# Designing a minibinder against a DUF3102 protein

A tryptophan, with its broad aromatic ring, is the landmark of this site on a DUF3102 domain-containing protein from Acetobacteraceae. The binder is a helical miniprotein of 76 residues.

Target sequence: MNRPEDYVREIDKLWAEAQKRFLTIGRYLRHAIQANKGEFESKILPQLPFGRAVAYQLREVAEAVESKRFKEAELPRSYSAAYYLTLIPEKQISLARSRGLVRPQAARSEIMRFLKELAPVNTSEVKRQELLTKRREQIMKRIAKLREEMAEIDQELGKVAAIEGEAEEVQA

Starting binder: GLSPKVQNAIYALARILAQAASGALSDEETREKLKDTARKLLGDEVSDEELAMFDNKDLAQLVLSGIFDKAREEAQ

The two are predicted to dock like this:
């Protein structure tokens, strides 16, 4: 391991192995998110070496493999490149394949260039849908919190009503 | 050899993380420096909208992943 060629070979091998780990991590994240709804972001995510965006990107890549949109062996080695590959609309996947974007050596830059060239409306629409989905999730969490607060208030009002009811019964 | 772009990204990432760990940078300052590093490294591969979704852990991973990707591309 003393020649430049040896270092390149070992780094390439480790990078390929890391691709496999990113998919395994994504599969675990899919399960963890589903099994811990409402608690994943508060209890699990803060303990991970990456944040919310990377966690959901890894999940989306794993989802694409599990739904058989892509084979594991054909995905780009970079998890980020693989993620942007999953953003290509279904109608355009055949074109992406013909341009060689669905292969292990595909770079993130190649995929991003393709997405920009398809149609600005399609690329904008995909990004807008992603942002709207996240906004909807934020709203759902706020609604759940407000419902908890309302339940707490309702319990307190029930205690007050019970006390008043007891006083009225004694009042005979 | 690594290109100046990749070398600068390595040095910037190391410096930013060391400064954040020592308390010399606030979380917001760290965030802005990591975004700048990502823009310089990745260019038009990232957008301001995309970077807005990333916290500091995500930004550090994006820069680190970008360093490896660019170094590999340059070795080809």
């Amino acid at each position: 391991m003393n020649r430049p060629e040896d270092y390149v070979r070992e780094i390439d091998k480790l990078w390929a192995e890391a691709q496999k780990r990113f998919l395994t991590i994504g599969r675990y994240l899919r399960h963890a998110i589903q099994a811990n709804k409402g608690e994943f972001e508060s209890k699990i995510l803060p303990q991970l070496p990456f944040g919310r965006a990377v966690a959901y990107q890894l999940r989306e890549v794993a989802e694409a493999v599990e739904s058989k949109r892509f084979k594991e062996a054909e995905l780009p080695r970079s998890y980020s490149a693989a993620y942007y590959l999953t953003l290509i609309p279904e109608k355009q996947i055949s074109l992406a394949r013909s341009r060689g974007l669905v292969r292990p050596q595909a770079a993130r830059s190649e995929i991003m260039r393709f997405l920009k060239e398809l149609a600005p409306v399609n690329t904008s629409e995909v990004k807008r849908q992603e942002l709207l989905t996240k906004r909807r999730e934020q709203i759902m969490k706020r609604i759940a919190k407000l419902r908890e607060e309302m339940a707490e208030i309702d319990q307190e009002l029930g205690k007050v009503a019970a006390i008043e009811g007891e006083a009225e019964e004694v009042q005979a | 050899g690594l290109s100046p772009k990749v070398q600068n990204a390595i040095y910037a990432l190391a410096r930013i993380l060391a400064q954040a760990a020592s308390g010399a940078l606030s979380d917001e300052e760290t965030r802005e420096k990591l975004k700048d590093t990502a823009r310089k490294l990745l260019g038009d591969e990232v957008s301001d909208e995309e970077l807005a979704m990333f916290d500091n852990k995500d930004l550090a991973q994006l820069v680190l992943s970008g360093i490896f990707d660019k170094a590999r591309e340059e070795a080809q």

All structures and binding effects here come from computation, not experiment. Every mutation is in the binder, and each mutant is built from and compared with the incumbent, the best design so far.

## Helices 2 and 3 and the loop between them

What does E50→F do in helix 3? Predicted affinity is lower, so the starting design stays. The glutamate hydrogen-bonds to target Y84, which a phenylalanine side chain cannot do. The mutant cannot be placed reliably on the target, so blaming that lost bond is an inference.

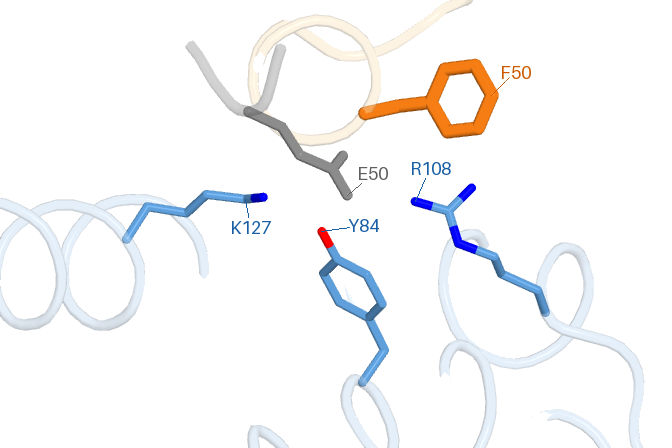
E50→F overlaid on the earlier pose near target Y84, R108 and K127, with the old side chain gray, the new one orange and target residues blue. The close-ups each come from a single predicted structure, whose polar contacts are dashed; the text goes by what most predictions agree on, which may be fewer bonds.

How does E45→Y fare in the loop before helix 3? It is dropped, with lower predicted affinity. E45 forms a salt bridge and a backbone hydrogen bond with target R108 and rests against target S109. A bulky ring may fit poorly here, though the mutant's binding position is uncertain.

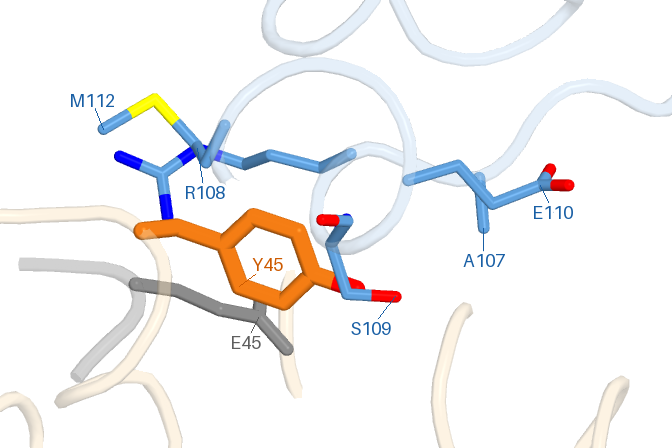
E45→Y overlaid on the earlier pose beside target R108, S109 and M112.

What follows from K35→E, a charge reversal in helix 2? Predicted affinity is higher, and this becomes the incumbent. Neither side chain touches the target consistently. Elsewhere, binder E49 now packs against target L131 and binder E73 hydrogen-bonds to target S109. The effect seems indirect, and the contacts do not reveal its cause.

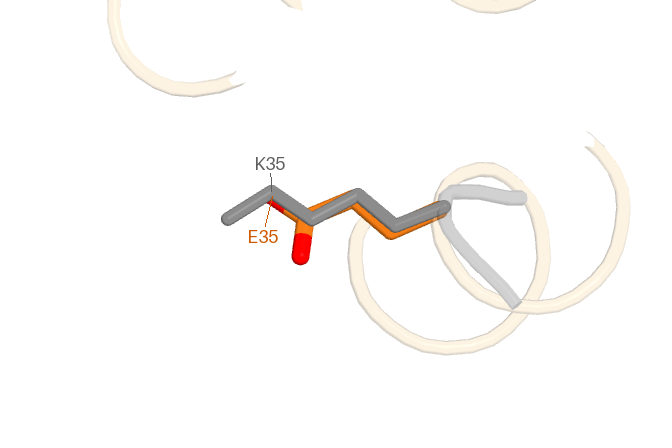
K35→E, with no target residue near enough to draw.

## Helix 4 and its neighbors

What happens with E49→K + K57→R + D58→S, spanning helices 3 and 4? Predicted affinity is far lower, and the set is discarded. In the incumbent, E49 leans on target L131, K57 hydrogen-bonds to the backbone of target P46 and L48, and D58 to the backbone from target G51 to V54. The mutant has no dependable bound structure, and no single mutation can be blamed.

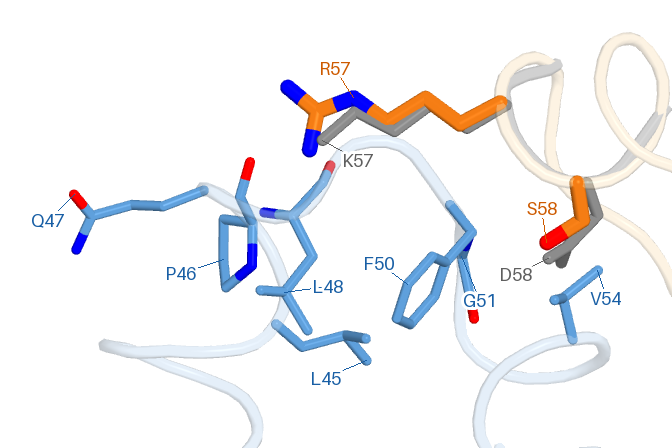
K57→R and D58→S overlaid on the earlier pose near target P46, L48, G51 and V54.

How does F68→I in helix 4 compare? The incumbent stays, as the mutant's predicted affinity is lower. Both side chains pack against the tryptophan, target W15. However, the salt bridge from binder D44 to target K116 disappears, as does helix 3's packing on target L131 and K134. The branched isoleucine may seat the binder differently.

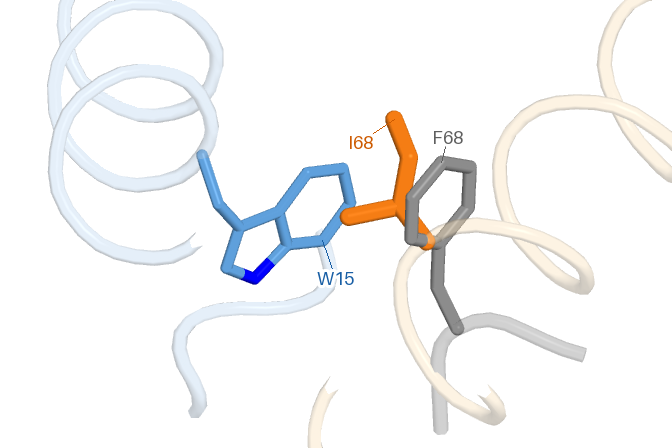
F68→I beside target W15.

What comes of S65→D, a turn earlier in that helix? Predicted affinity is far higher, making this the new incumbent. Serine only packs against target Y79. Aspartate also touches target W15 and S78, and hydrogen-bonds to target S78, S80 and the backbone of Y79. These residues lie where a target helix begins, and the exposed backbone NH groups at such places generally suit a carboxylate. Binder D69 trades its hydrogen bond with target S78 for one to the backbone of target R108, while helix 3 lets go of target L131 and K134.

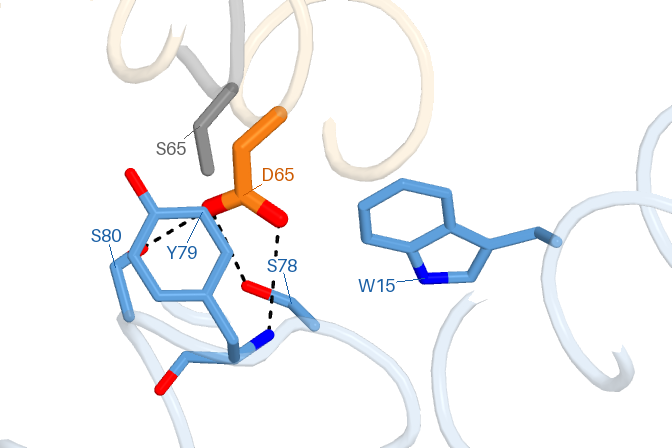
S65→D among target W15, S78, Y79 and S80.

What about F54→M, in the loop before helix 4? The mutation is kept, with higher predicted affinity. Phenylalanine packs against target A53, whereas methionine only grazes target A53 and Q57. Binder E50 gains a salt bridge to target R108, so the flexible side chain may help by letting its neighbors settle.

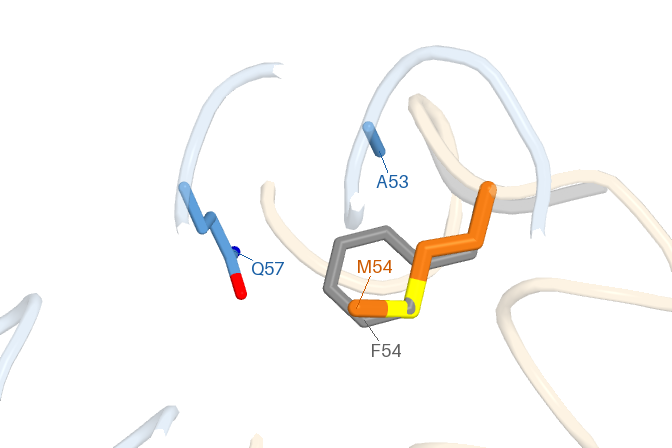
F54→M near target A53 and Q57, with the old binder overlaid on the new pose.

Where does D65→H lead? It gives much lower predicted affinity and is rejected. Histidine packs against target W15, F22 and Y79 but makes none of aspartate's hydrogen bonds. Binder E45 and D69 also lose their polar links to target R108. Aromatic packing appears to be a poor substitute for the carboxylate's network.

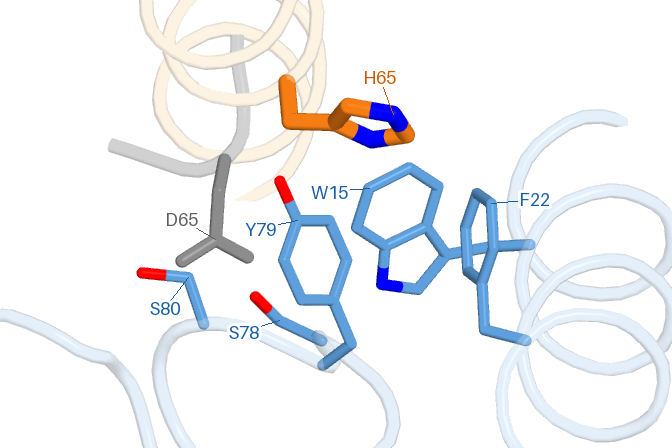
D65→H among target W15, F22, S78, Y79 and S80.

What is the effect of A52→L + M54→F + Q61→A, from helix 3 into helix 4? Predicted affinity is about the same, so the incumbent stands. Leucine reaches target L131 and L132, which alanine did not, and phenylalanine packs against target A53 and V54. Binder S47 gains a hydrogen bond to target Y84, and binder D48 a salt bridge to target R128. Shortening Q61, however, removes its hydrogen bond to the backbone of target P49. Gains and losses may cancel.

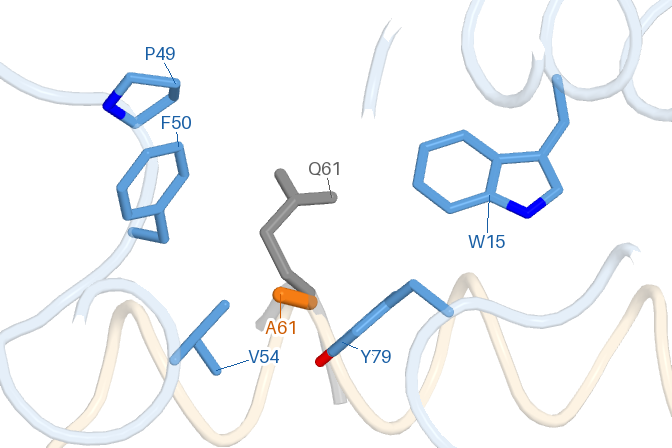
Q61→A near target P49, V54 and Y79.

How does D65→N perform? Predicted affinity is far lower, and aspartate stays. Asparagine is nearly the same shape but neutral. It keeps the hydrogen bond to target S78 and loses those to target S80 and the Y79 backbone, while the same links to target R108 vanish as with histidine. Taken together, the variants suggest that this spot needs a charged group with two accepting oxygens.

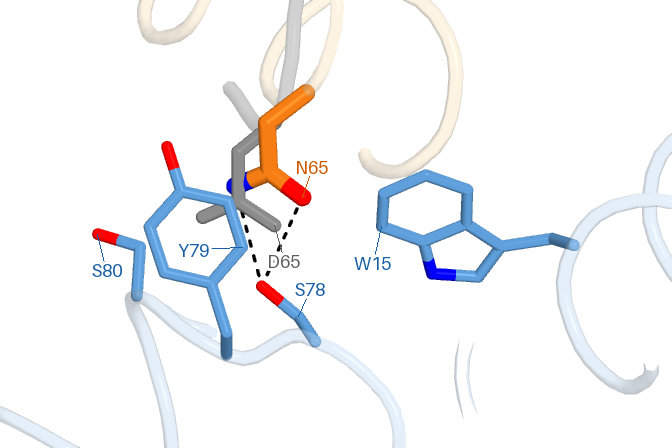
D65→N beside target W15, S78, Y79 and S80.

What does F68→L bring? It leaves predicted affinity essentially unchanged and is not adopted. In this incumbent, F68 has no persistent target contact. Leucine touches target W15, and binder M53 regains target K134, without evident benefit.

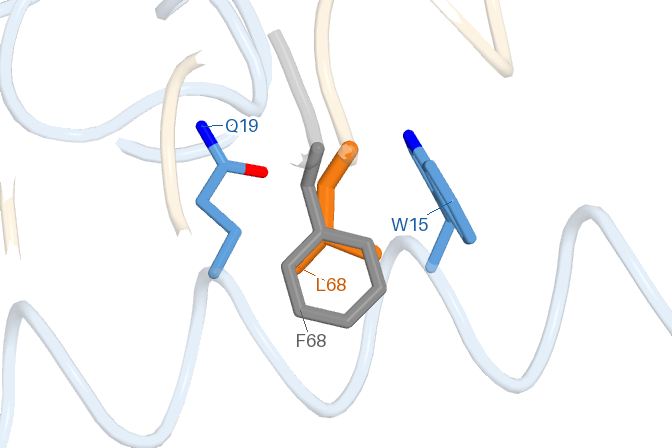
F68→L near target W15 and Q19.

What results from D58→V in helix 4? The mutant is set aside, its predicted affinity much lower. D58 hydrogen-bonds to the backbone of target G51, A53 and V54, at the start of another target helix. Valine's side chain cannot accept those bonds. This probably removes an anchor, although no trustworthy bound arrangement emerges to confirm it.

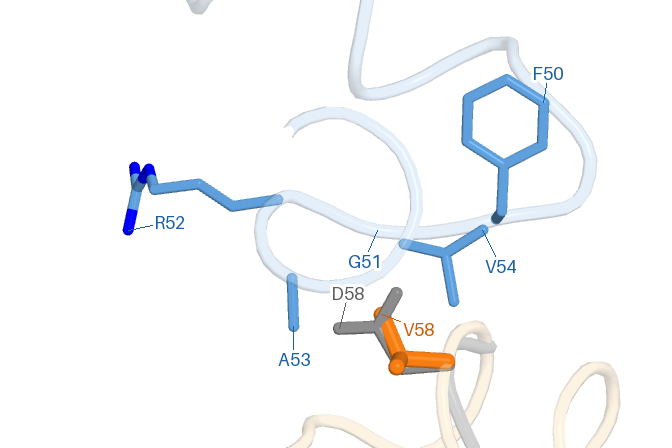
D58→V overlaid on the earlier pose near target G51, R52, A53 and V54.

## Helix 2 and the length of helix 4

What does E28→D change in helix 2? Predicted affinity hardly moves, and the incumbent remains. Glutamate only brushes target R142, and the shorter aspartate has no lasting contact, so there seems to be little to lose.

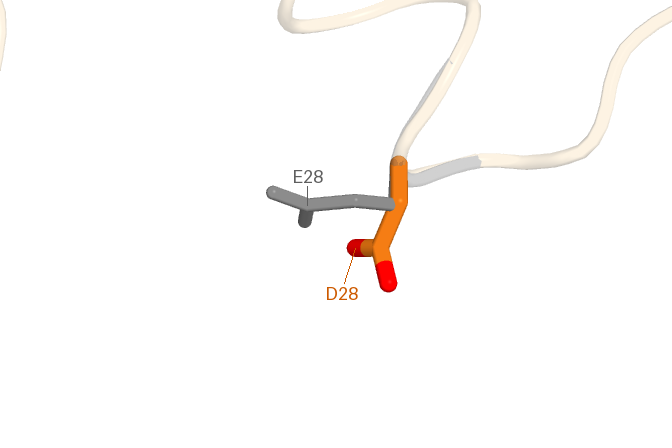
E28→D, with the old binder overlaid on the new pose and no target residue close enough to draw.

How does E35→Q + R39→Y + K57→M turn out? Predicted affinity is far lower, so none is kept. The two helix 2 positions have no regular target contacts in the incumbent, whereas K57 donates hydrogen bonds to the backbone of target P46 and L48. Methionine's side chain cannot, making it a plausible culprit. Still, the mutations are not separated, and the mutant's placement is unresolved.

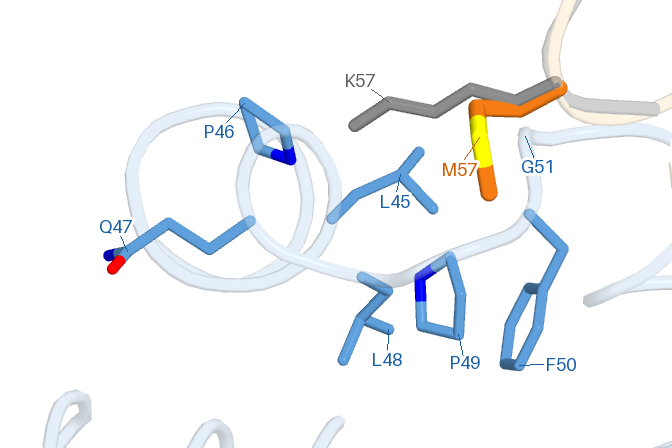
K57→M overlaid on the earlier pose beside target P46, L48, P49 and F50.

What happens with E73→L, near the end of helix 4? Predicted affinity stays about level, and glutamate is retained. Either side chain packs against target A107. Binder R72 shifts from target R77 to target Q105, and binder D69 stops packing on target R108, with no apparent net effect.

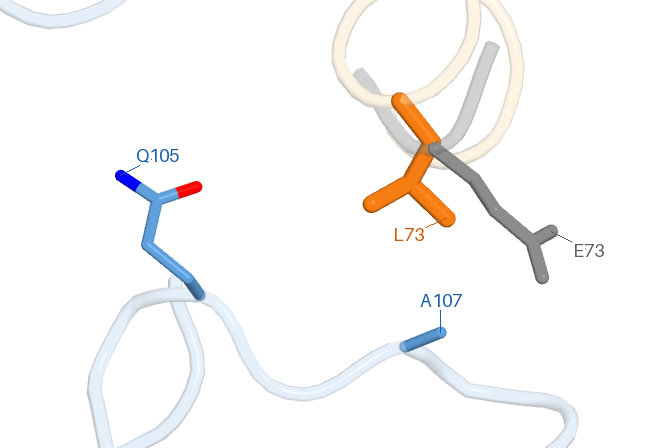
E73→L near target Q105 and A107, with the old binder overlaid on the new pose.

How does F68→R fare? With lower predicted affinity, it does not replace the incumbent. Arginine packs against target W15, as isoleucine and leucine did, yet none of the three improves on phenylalanine. The contacts do not explain the decline.

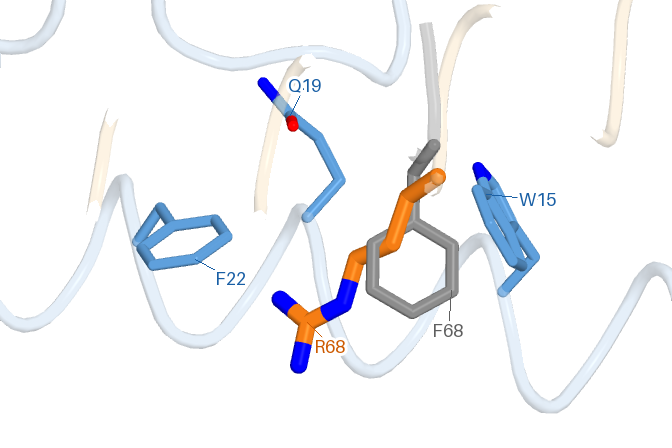
F68→R near target W15, Q19 and F22.

## The loop before helix 3, together with helix 4

What does E45→V + F68→A + D69→E produce? Predicted affinity is much lower, and the incumbent holds. E45 has a salt bridge to target R108 and D69 a hydrogen bond to that residue's backbone, while F68 has no stable contact. Disturbing both partners of R108 may be costly, but the mutant has no clear binding position and the effects cannot be separated.

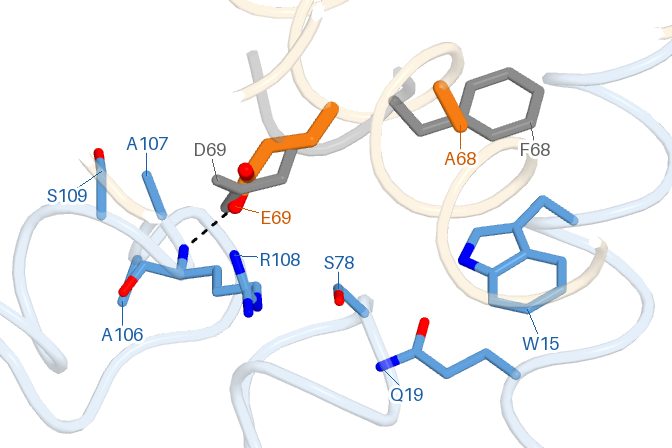
D69→E and F68→A near target W15, S78, A107 and R108.

What comes of E45→A + S47→D + K57→R? Predicted affinity is higher, and all three are carried forward. Alanine gives up the salt bridge to target R108 but makes a backbone hydrogen bond to it. D47 packs against and hydrogen-bonds to target Y84, where serine had no consistent contact. R57 keeps lysine's bonds and adds the backbone of target L45 and F50, as suits a side chain with several donors. Binder L42 also meets target R108, and binder E50 bonds to target Q57.

Credit belongs to the set. It does suggest that the E45 salt bridge is dispensable, and that arginine alone does not explain the earlier loss with E49→K + K57→R + D58→S.

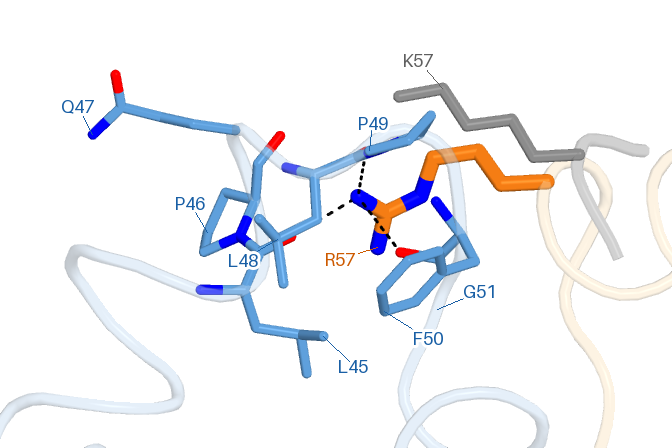
K57→R beside target L45, P46, L48, P49 and F50.

## What this target wants

The best design carries K35→E + E45→A + S47→D + F54→M + K57→R + S65→D. Its modelled interface is confident, and its predicted affinity is far higher than the starting binder's.

Final binder: GLSPKVQNAIYALARILAQAASGALSDEETREKLEDTARKLLGDAVDDEELAMMDNRDLAQLVLDGIFDKAREEAQ

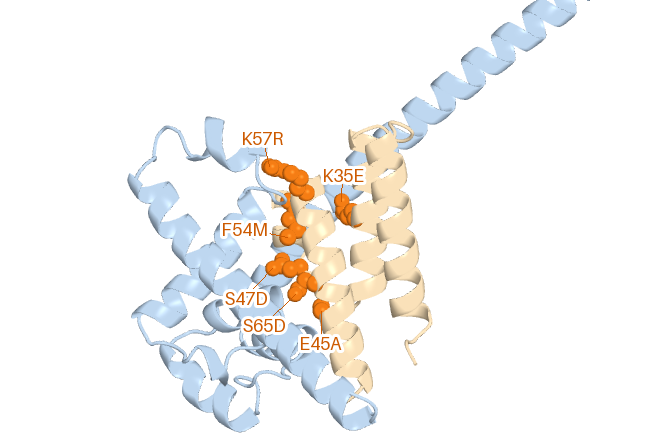
The final complex, with the target pale blue, the binder pale orange and side chains that differ from the start as orange spheres.

Above all, the predictions favor aspartates at binder positions 58 and 65, each accepting hydrogen bonds where a target helix begins, around target G51–V54 and S78–S80 respectively. Beside them, position 57 appears to need a long, positively charged donor for the backbone of target L45–F50.

They also favor glutamate at binder position 50, facing target Y84 and R108. Alanine at 45 and aspartate at 47 do well in combination with arginine at 57, while binder D69 links to the target R108 backbone. Phenylalanine or leucine suits position 68, near target W15. Glutamate at 35 and methionine at 54 seem to help indirectly.

The predictions argue against serine, asparagine or histidine at binder position 65, valine at 58, phenylalanine at 50, tyrosine at 45, and isoleucine or arginine at 68. Extra packing alone offers little modelled benefit here, especially when it displaces a well-placed charged group.